# Mutating a minibinder against a Pseudomonas phage tail protein

The target is a phage tail protein from an unclassified Pseudomonas.

Target sequence: MKDAAVLAAQLATRKSELAERNARAATQIARIQDRIDTLGYGIEIGEATPEEEAEQAALAAPLKAWKTYKYALGKVTTQPGWFESPVWPVEPPVPEIVASPMLLNAETI

Starting binder sequence: SMTLKEKAQKLLDEADPEKIKAMAENGKLDDAIDLFIEMVDEYEELYAADDPDLEDLLEEAEELLEEIAEILKDFLKKQNQ

This is the structural model for those sequences.
């Protein structure tokens, strides 16, 4: 068996795992940030409800947790021997956001 | 359109252990790893063609890819943390 083929397969697997985790983290950061920004616009124009202000404040912690997670993902490749035994940071909980159904359903096909 | 023999010669030319080592030494280890994965994939595709005209070229490329694998293993084990 060729050592090169074994190493290449292992490296490809680890890079794919890292890419998937990075993509999930980027998606959550963007999703949470977009909601915070949208609620911020409502506050700026004086239309935000007290519930919307509370929601915006509550999203600060999950946003920080996902940013911390993504930052930690960037350091996985600096671990000695990470390709053999990576130590993954713990993925934070996905926060519930009351998404606008109209935005998701705007793909009326 | 490249023939299989031309592809094998190109792979042999690209499989350069000194270049890979230089990349790893200059902070481009991730790029060197990507090149290595691509070269091994190309080797395996050419090997699967089962073409007798490629045997010498692929044997030489295999030796270079095994040398590259050892270089990359050394860098991966020496990563500072």
């Amino acid at each position: 068996m060729k050592d090169a083929a074994v190493l290449a397969a292992q490296l490809a697997t680890r890079k794919s795992e890292l890419a998937e985790r990075n993509a999930r983290a980027a998606t959550q950061i963007a999703r949470i940030q977009d909601r915070i920004d949208t609620l911020g616009y409502g506050i700026e124009i004086g239309e935000a409800t007290p519930e919307e202000e509370a929601e915006q404040a509550a999203l600060a912690a999950p946003l920080k947790a996902w940013k911390t997670y993504k930052y930690a993902l960037g350091k996985v490749t600096t671990q000695p021997g990470w390709f053999e035994s990576p130590v993954w940071p713990v993925e934070p909980p996905v926060p519930e956001i009351v998404a606008s159904p109209m935005l998701l359903n705007a793909e009326t096909i | 359109s490249m023939t299989l023999k031309e592809k094998a010669q190109k792979l042999l030319d690209e499989a350069d252990p000194e270049k890979i080592k230089a990349m790893a030494e200059n902070g481009k280890l991730d790029d060197a790893i990507d090149l290595f994965i691509e070269m091994v994939d190309e080797y395996e595709e050419l090997y699967a063609a089962d073409d007798p005209d490629l045997e010498d070229l692929l044997e030489e490329a295999e030796e270079l890819l095994e040398e590259i694998a050892e270089i990359l293993k050394d860098f991966l084990k020496k990563q500072n943390q």

All structures and all shifts in binding described here are computer predictions, and none has been checked by experiment.

1. What do the binder mutations E38D, L46I and E59D do? The variant scores about level with the starting design, which remains the parent sequence. These conservative swaps lie in helices 3 and 4, at positions with no lasting hold on the target before or after.

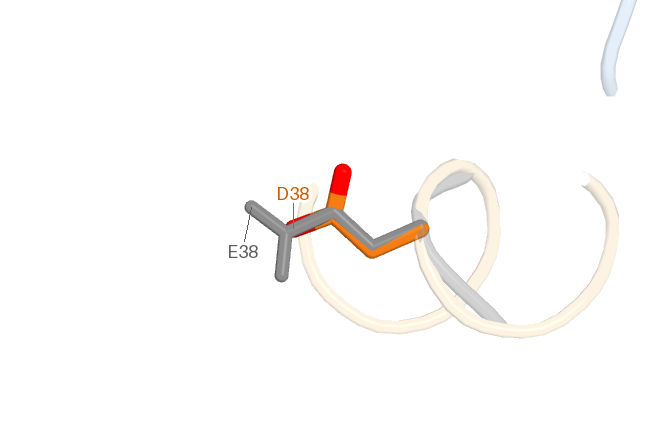
E38D, with no target residue near enough to draw; close-ups show the old side chain in gray, the new in orange and target residues in blue. In every panel, a dashed line is a polar contact in that particular model; the description keeps to bonds found in a majority of the models.

2. How does the binder fare with L35A, E62S and K77R? It scores above the parent sequence, and all three mutations carry forward. Two previously idle helix 4 positions now reach the target: S62 rests against M1, and R77 forms a salt bridge with E84, perhaps helped by arginine's longer reach. Binder K73 and L76 also gain contacts with target F83 and W82, respectively, while A35 in helix 3 stays out of the interface. No single mutation can be given the credit.

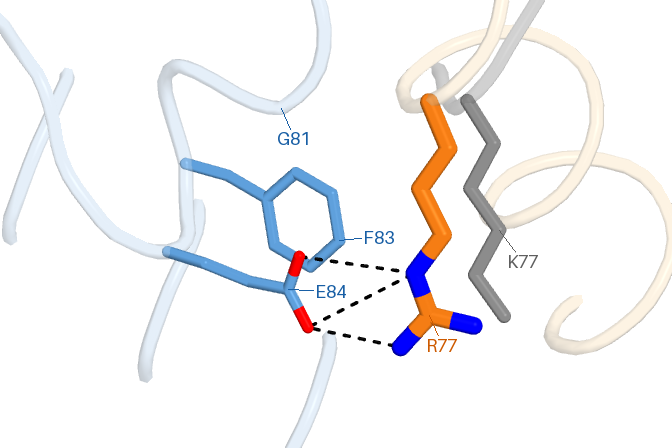
K77R beside target G81, F83 and E84.

3. What if helix 4 takes S62E, E66D and R77D? This combination scores below the parent sequence and is dropped. Binder E62 adds a hydrogen bond to the backbone of target M1. However, binder E66 bonds to the target backbone from M1 through A4, and the shorter D66 holds only M1 and A4. D77 gives up the salt bridge with target E84, which an acid cannot form. These losses may outweigh the new bond.

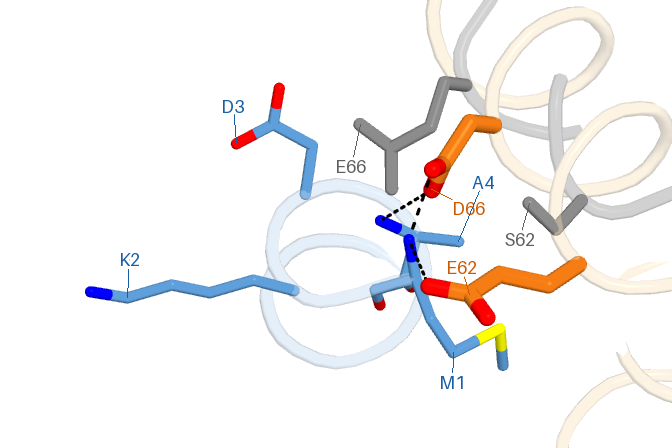
E66D and S62E with target M1, K2, D3 and A4.

4. What comes of I33K, E44M, L65T and Q79M? The result scores far below the parent sequence. No reliable bound arrangement emerges, so only the old contacts offer clues. Binder I33 lies against target L11, L65 meets target M1, and Q79 in the binder's tail bonds to the backbone of target T77, while E44 only grazes target A5. Putting charged or polar groups against hydrophobic partners is a plausible cost, as is removing the tail's amide.

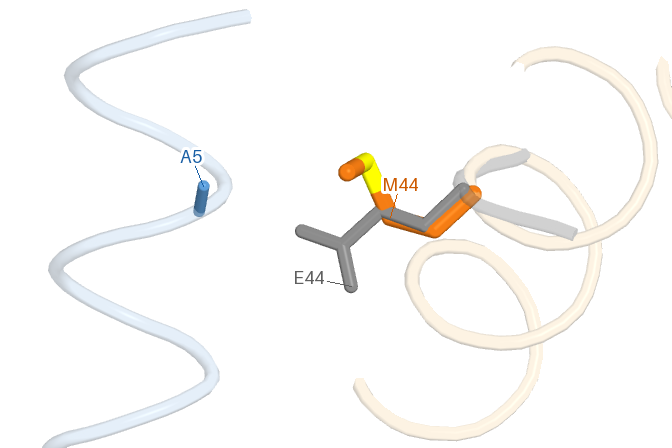
E44M near target A5, with the variant overlaid on the parent's pose.

5. Do K5R, A24L and L54A make a difference? They do: the design scores above the parent sequence and replaces it. The positions, in helices 1, 2 and 4, make no consistent target contact in either version. Elsewhere, binder I33, L72 and Q81 pick up target W82, L7 and P80, respectively, while some other packing disappears. The contacts give no clear explanation for the gain.

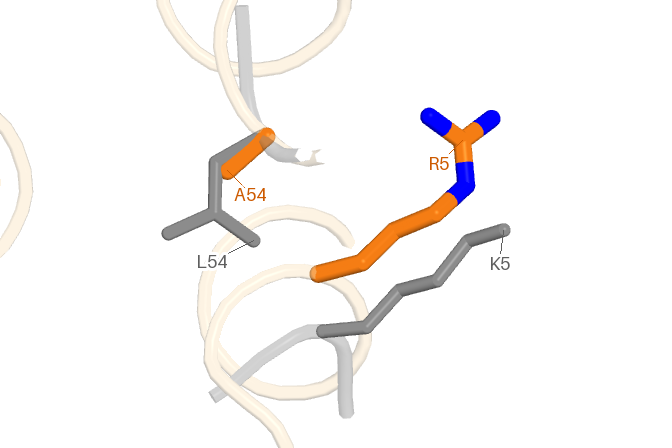
K5R and L54A, with no target residue close enough to show.

6. Where do I37L, L76F and N80Q leave the design? It scores below the parent sequence. In helix 3, L37 keeps target A8 but trades L11 and A12 for K15. In helix 4, F76 reaches target L11 but loses the backbone-to-backbone hydrogen bond with target G81. The binder's tail also lets go of the backbone of target T77 and T78, suggesting that the larger side chains disturb a close fit in this region.

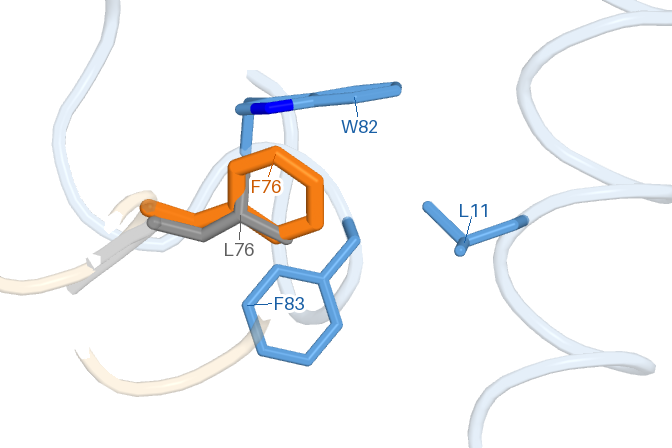
L76F among target L11, W82 and F83.

7. What happens with D30Y, E66Y and L76T? The variant scores far below the parent sequence and cannot be placed on the target with confidence. In the parent, D30 pairs with target K15, E66 bonds to the target's first residues, and L76 lies against target W82 and F83. Replacing the acids with bulky rings and shrinking the leucine could weaken all of these sites.

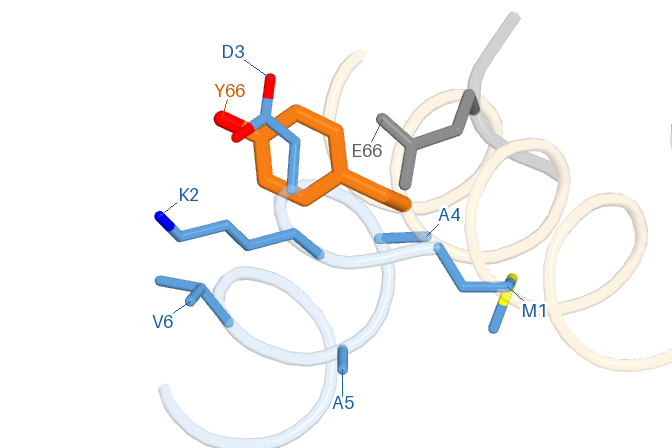
E66Y superimposed on the parent's pose, with target M1 through V6.

8. How about K10Q, L29A, E38D and K78N? This step scores above the parent sequence, and its mutations are kept. Binder L29 in helix 3 only brushes target T77, and none of the new side chains holds the target. Binder Q79 gains a hydrogen bond to the backbone of the target's own Q79, while binder I33, L76 and Q79 lose contact with target W82. The benefit may be indirect, and its source is unclear.

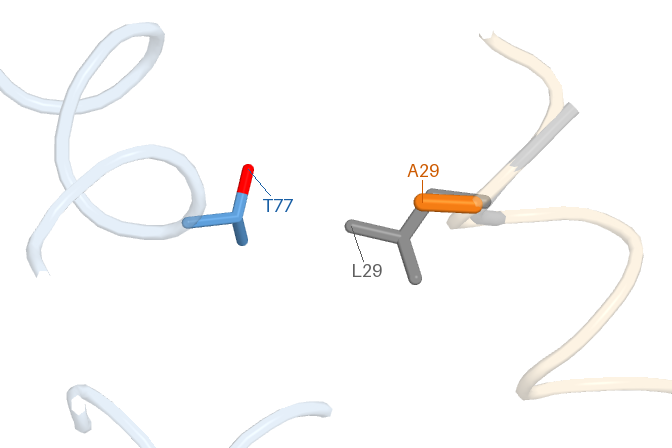
L29A next to target T77.

9. What is the effect of S62I, E66I and Q79W? Together they score far below the parent sequence, with no dependable model of the complex. Binder S62 had touched target M1, while binder E66 and Q79 had hydrogen-bonded to target backbone. Isoleucine's side chain cannot make such bonds, and tryptophan is a bulky substitute for glutamine, so lost polar contacts are a likely cause.

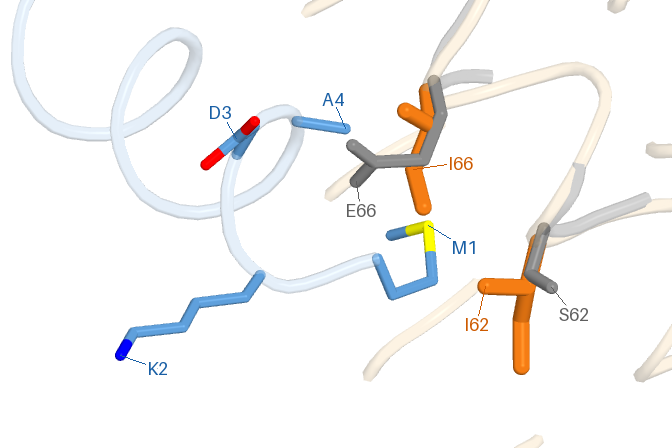
E66I and S62I placed on the parent's pose, near target M1 through A4.

10. How does the design respond to E44K, S62T, E70L and K73Q? It scores about the same, and the parent sequence stands. Binder position 44 still only skims target A5, and T62 preserves the contact with target M1. L70 removes a negative charge near target D3, while Q73 keeps target F83 but loses L7. Either these changes matter little or their effects cancel.

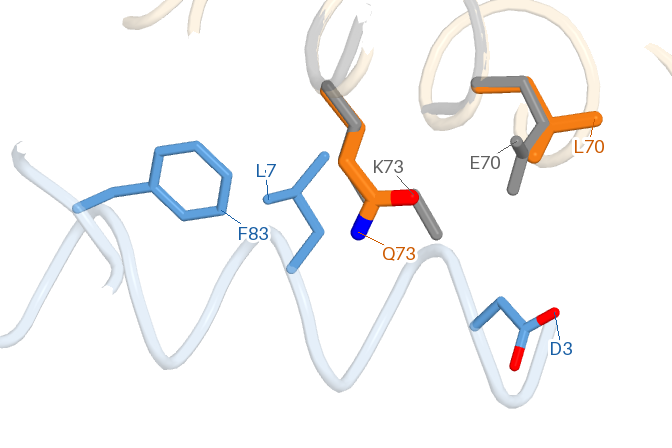
K73Q and E70L with target D3, L7 and F83.

11. What follows from Y43R, E66W, A69K and Q79E? The design scores far below the parent sequence. R43 in helix 3 loses the tyrosine's contact with target M1. Binder W66 still touches M1 and binder E79 meets target P80, but neither retains its predecessor's hydrogen bonds to the backbone. K69 spreads across target D3, A4 and L7, where alanine had met only A4, and may crowd a tight spot.

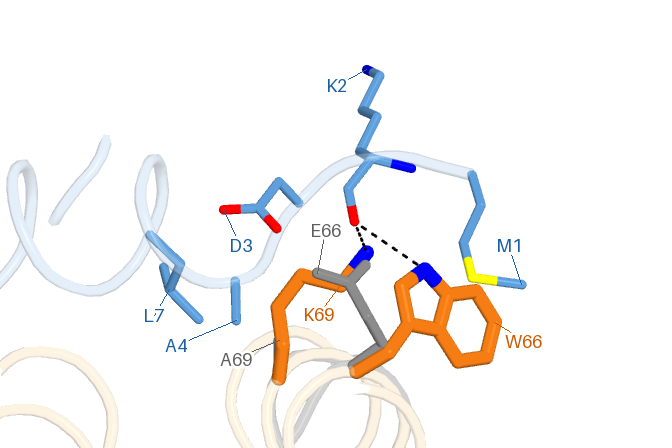
E66W and A69K facing target M1 through A4 and L7.

12. How do F36Y, L65R and K73I compare with the parent sequence? They score far below it. Y36 in helix 3 keeps target A4, L7, A8 and L11 and adds a hydrogen bond to the A4 backbone, and I73 keeps the lysine's partners. However, R65 shifts from target M1 to A4, and binder V40 and Y43 lose M1 too. Arginine may break up the hydrophobic cluster around that methionine, though burying the new hydroxyl could also be costly.

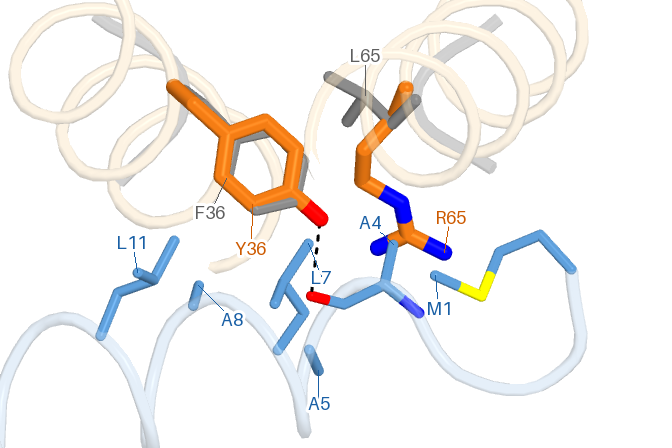
F36Y and L65R with target M1, A4, A5, L7, A8 and L11.

13. What do E66N, R77Y and Q81V bring? This set scores below the parent sequence. Binder N66, shorter and neutral, bonds to the backbone of target M1 and A4 but no longer K2 and D3. Y77 lies along target P80, G81 and F83 and exchanges the E84 salt bridge for a hydrogen bond, while binder V81 loses target P80. The added aromatic packing apparently does not repay these losses.

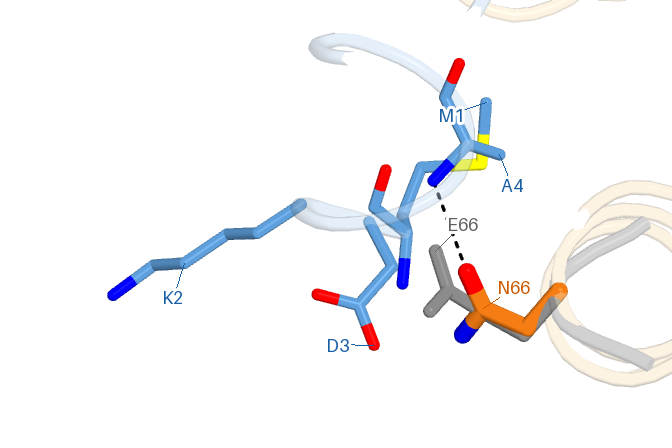
E66N beside target M1 through A4.

14. What if the mutations are E66I, K73D and N80A? The variant scores far below the parent sequence. Binder I66 retains only packing against target M1, D73 scarcely reaches target L7 and F83, and A80 loses the hydrogen bond to target T78. A salt bridge gained between binder D30 and target K15 seems insufficient to compensate. Lost backbone bonding is again a suspect, though it is not isolated.

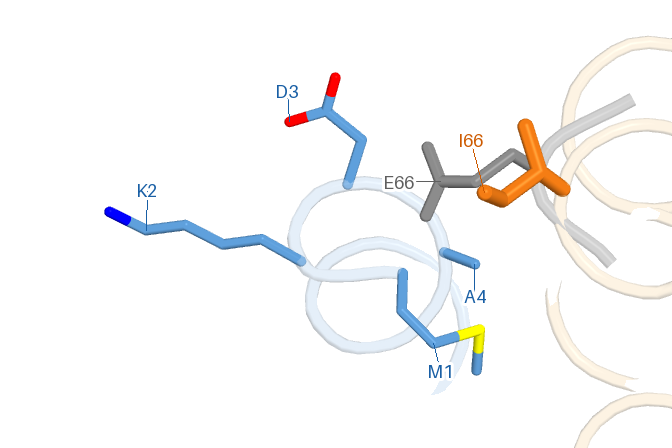
E66I alongside target M1 through A4.

15. How do S62D, A69S and Q79M turn out? The design scores below the parent sequence. Binder D62 adds a hydrogen bond to the backbone of target M1, and S69 still meets target A4. Binder M79, lacking glutamine's amide, releases target T77, T78 and Q79, and neighbouring N80 loses its bond to target T78. A loosened tail is the likeliest explanation.

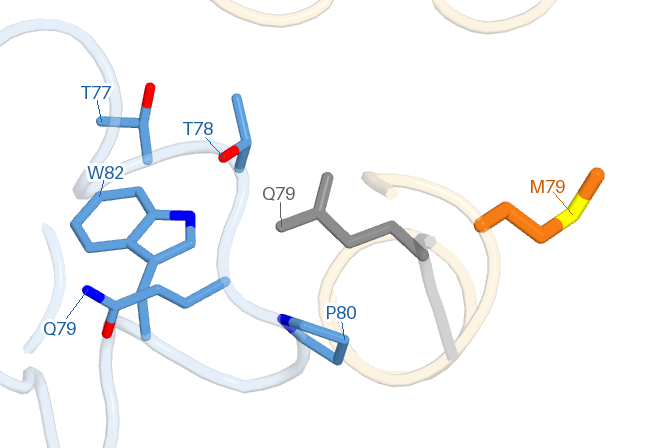
Q79M with target T77, T78, Q79, P80 and W82.

16. What results from I37L, E66D and E70Q? The variant scores roughly even with the parent sequence, which is retained. Binder L37 keeps target L11 and K15 and swaps A12 for A8. D66 bonds to the backbone of target M1, D3 and A4, and binder S62 adds a bond to M1. Q70 removes a like charge near target D3. The shorter acid is therefore tolerated here, possibly with help from its neighbours.

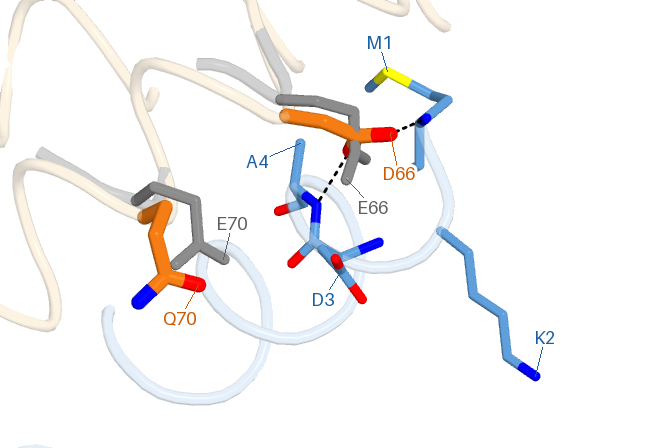
E66D and E70Q near target M1 through A4.

The best design comes from step 8 and scores far above the start, with a confidently predicted interface. It carries K5R, K10Q, A24L, L29A, L35A, E38D, L54A, E62S, K77R and K78N.

Final binder sequence: SMTLREKAQQLLDEADPEKIKAMLENGKADDAIDAFIDMVDEYEELYAADDPDAEDLLEEASELLEEIAEILKDFLRNQNQ

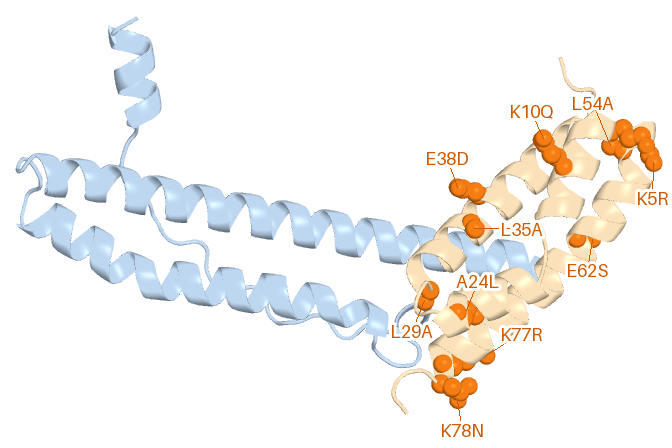
The final complex, with the target pale blue, the binder pale orange and side chains that differ from the start as orange spheres.

What does this target want from a binder? The predictions favor a hydrophobic face against its N-terminal helix. Binder I33, F36, I37 and V40 cover target A4, L7, A8, L11 and A12, with binder D34 pairing with target K15 alongside. Binder V40, Y43, S62 and L65 surround target M1, and a small A69 fits against target A4.

They also favor polar anchors. An acid at binder position 66 appears to cap the start of the target helix, where exposed backbone NH groups suit a negative charge. Glutamate serves, and aspartate can in some settings. Binder L76 and R77 meet target F83, with the arginine bridging to target E84, while binder Q79 and N80, both amides, bond to the backbone of target T77 through Q79.

The predictions disfavor designs that remove the acid at binder position 66, put charged or polar residues at 33 or 65, enlarge 69, or replace L76, R77, Q79 or N80. Each of these changes comes bundled with others, so the individual preferences remain inferences.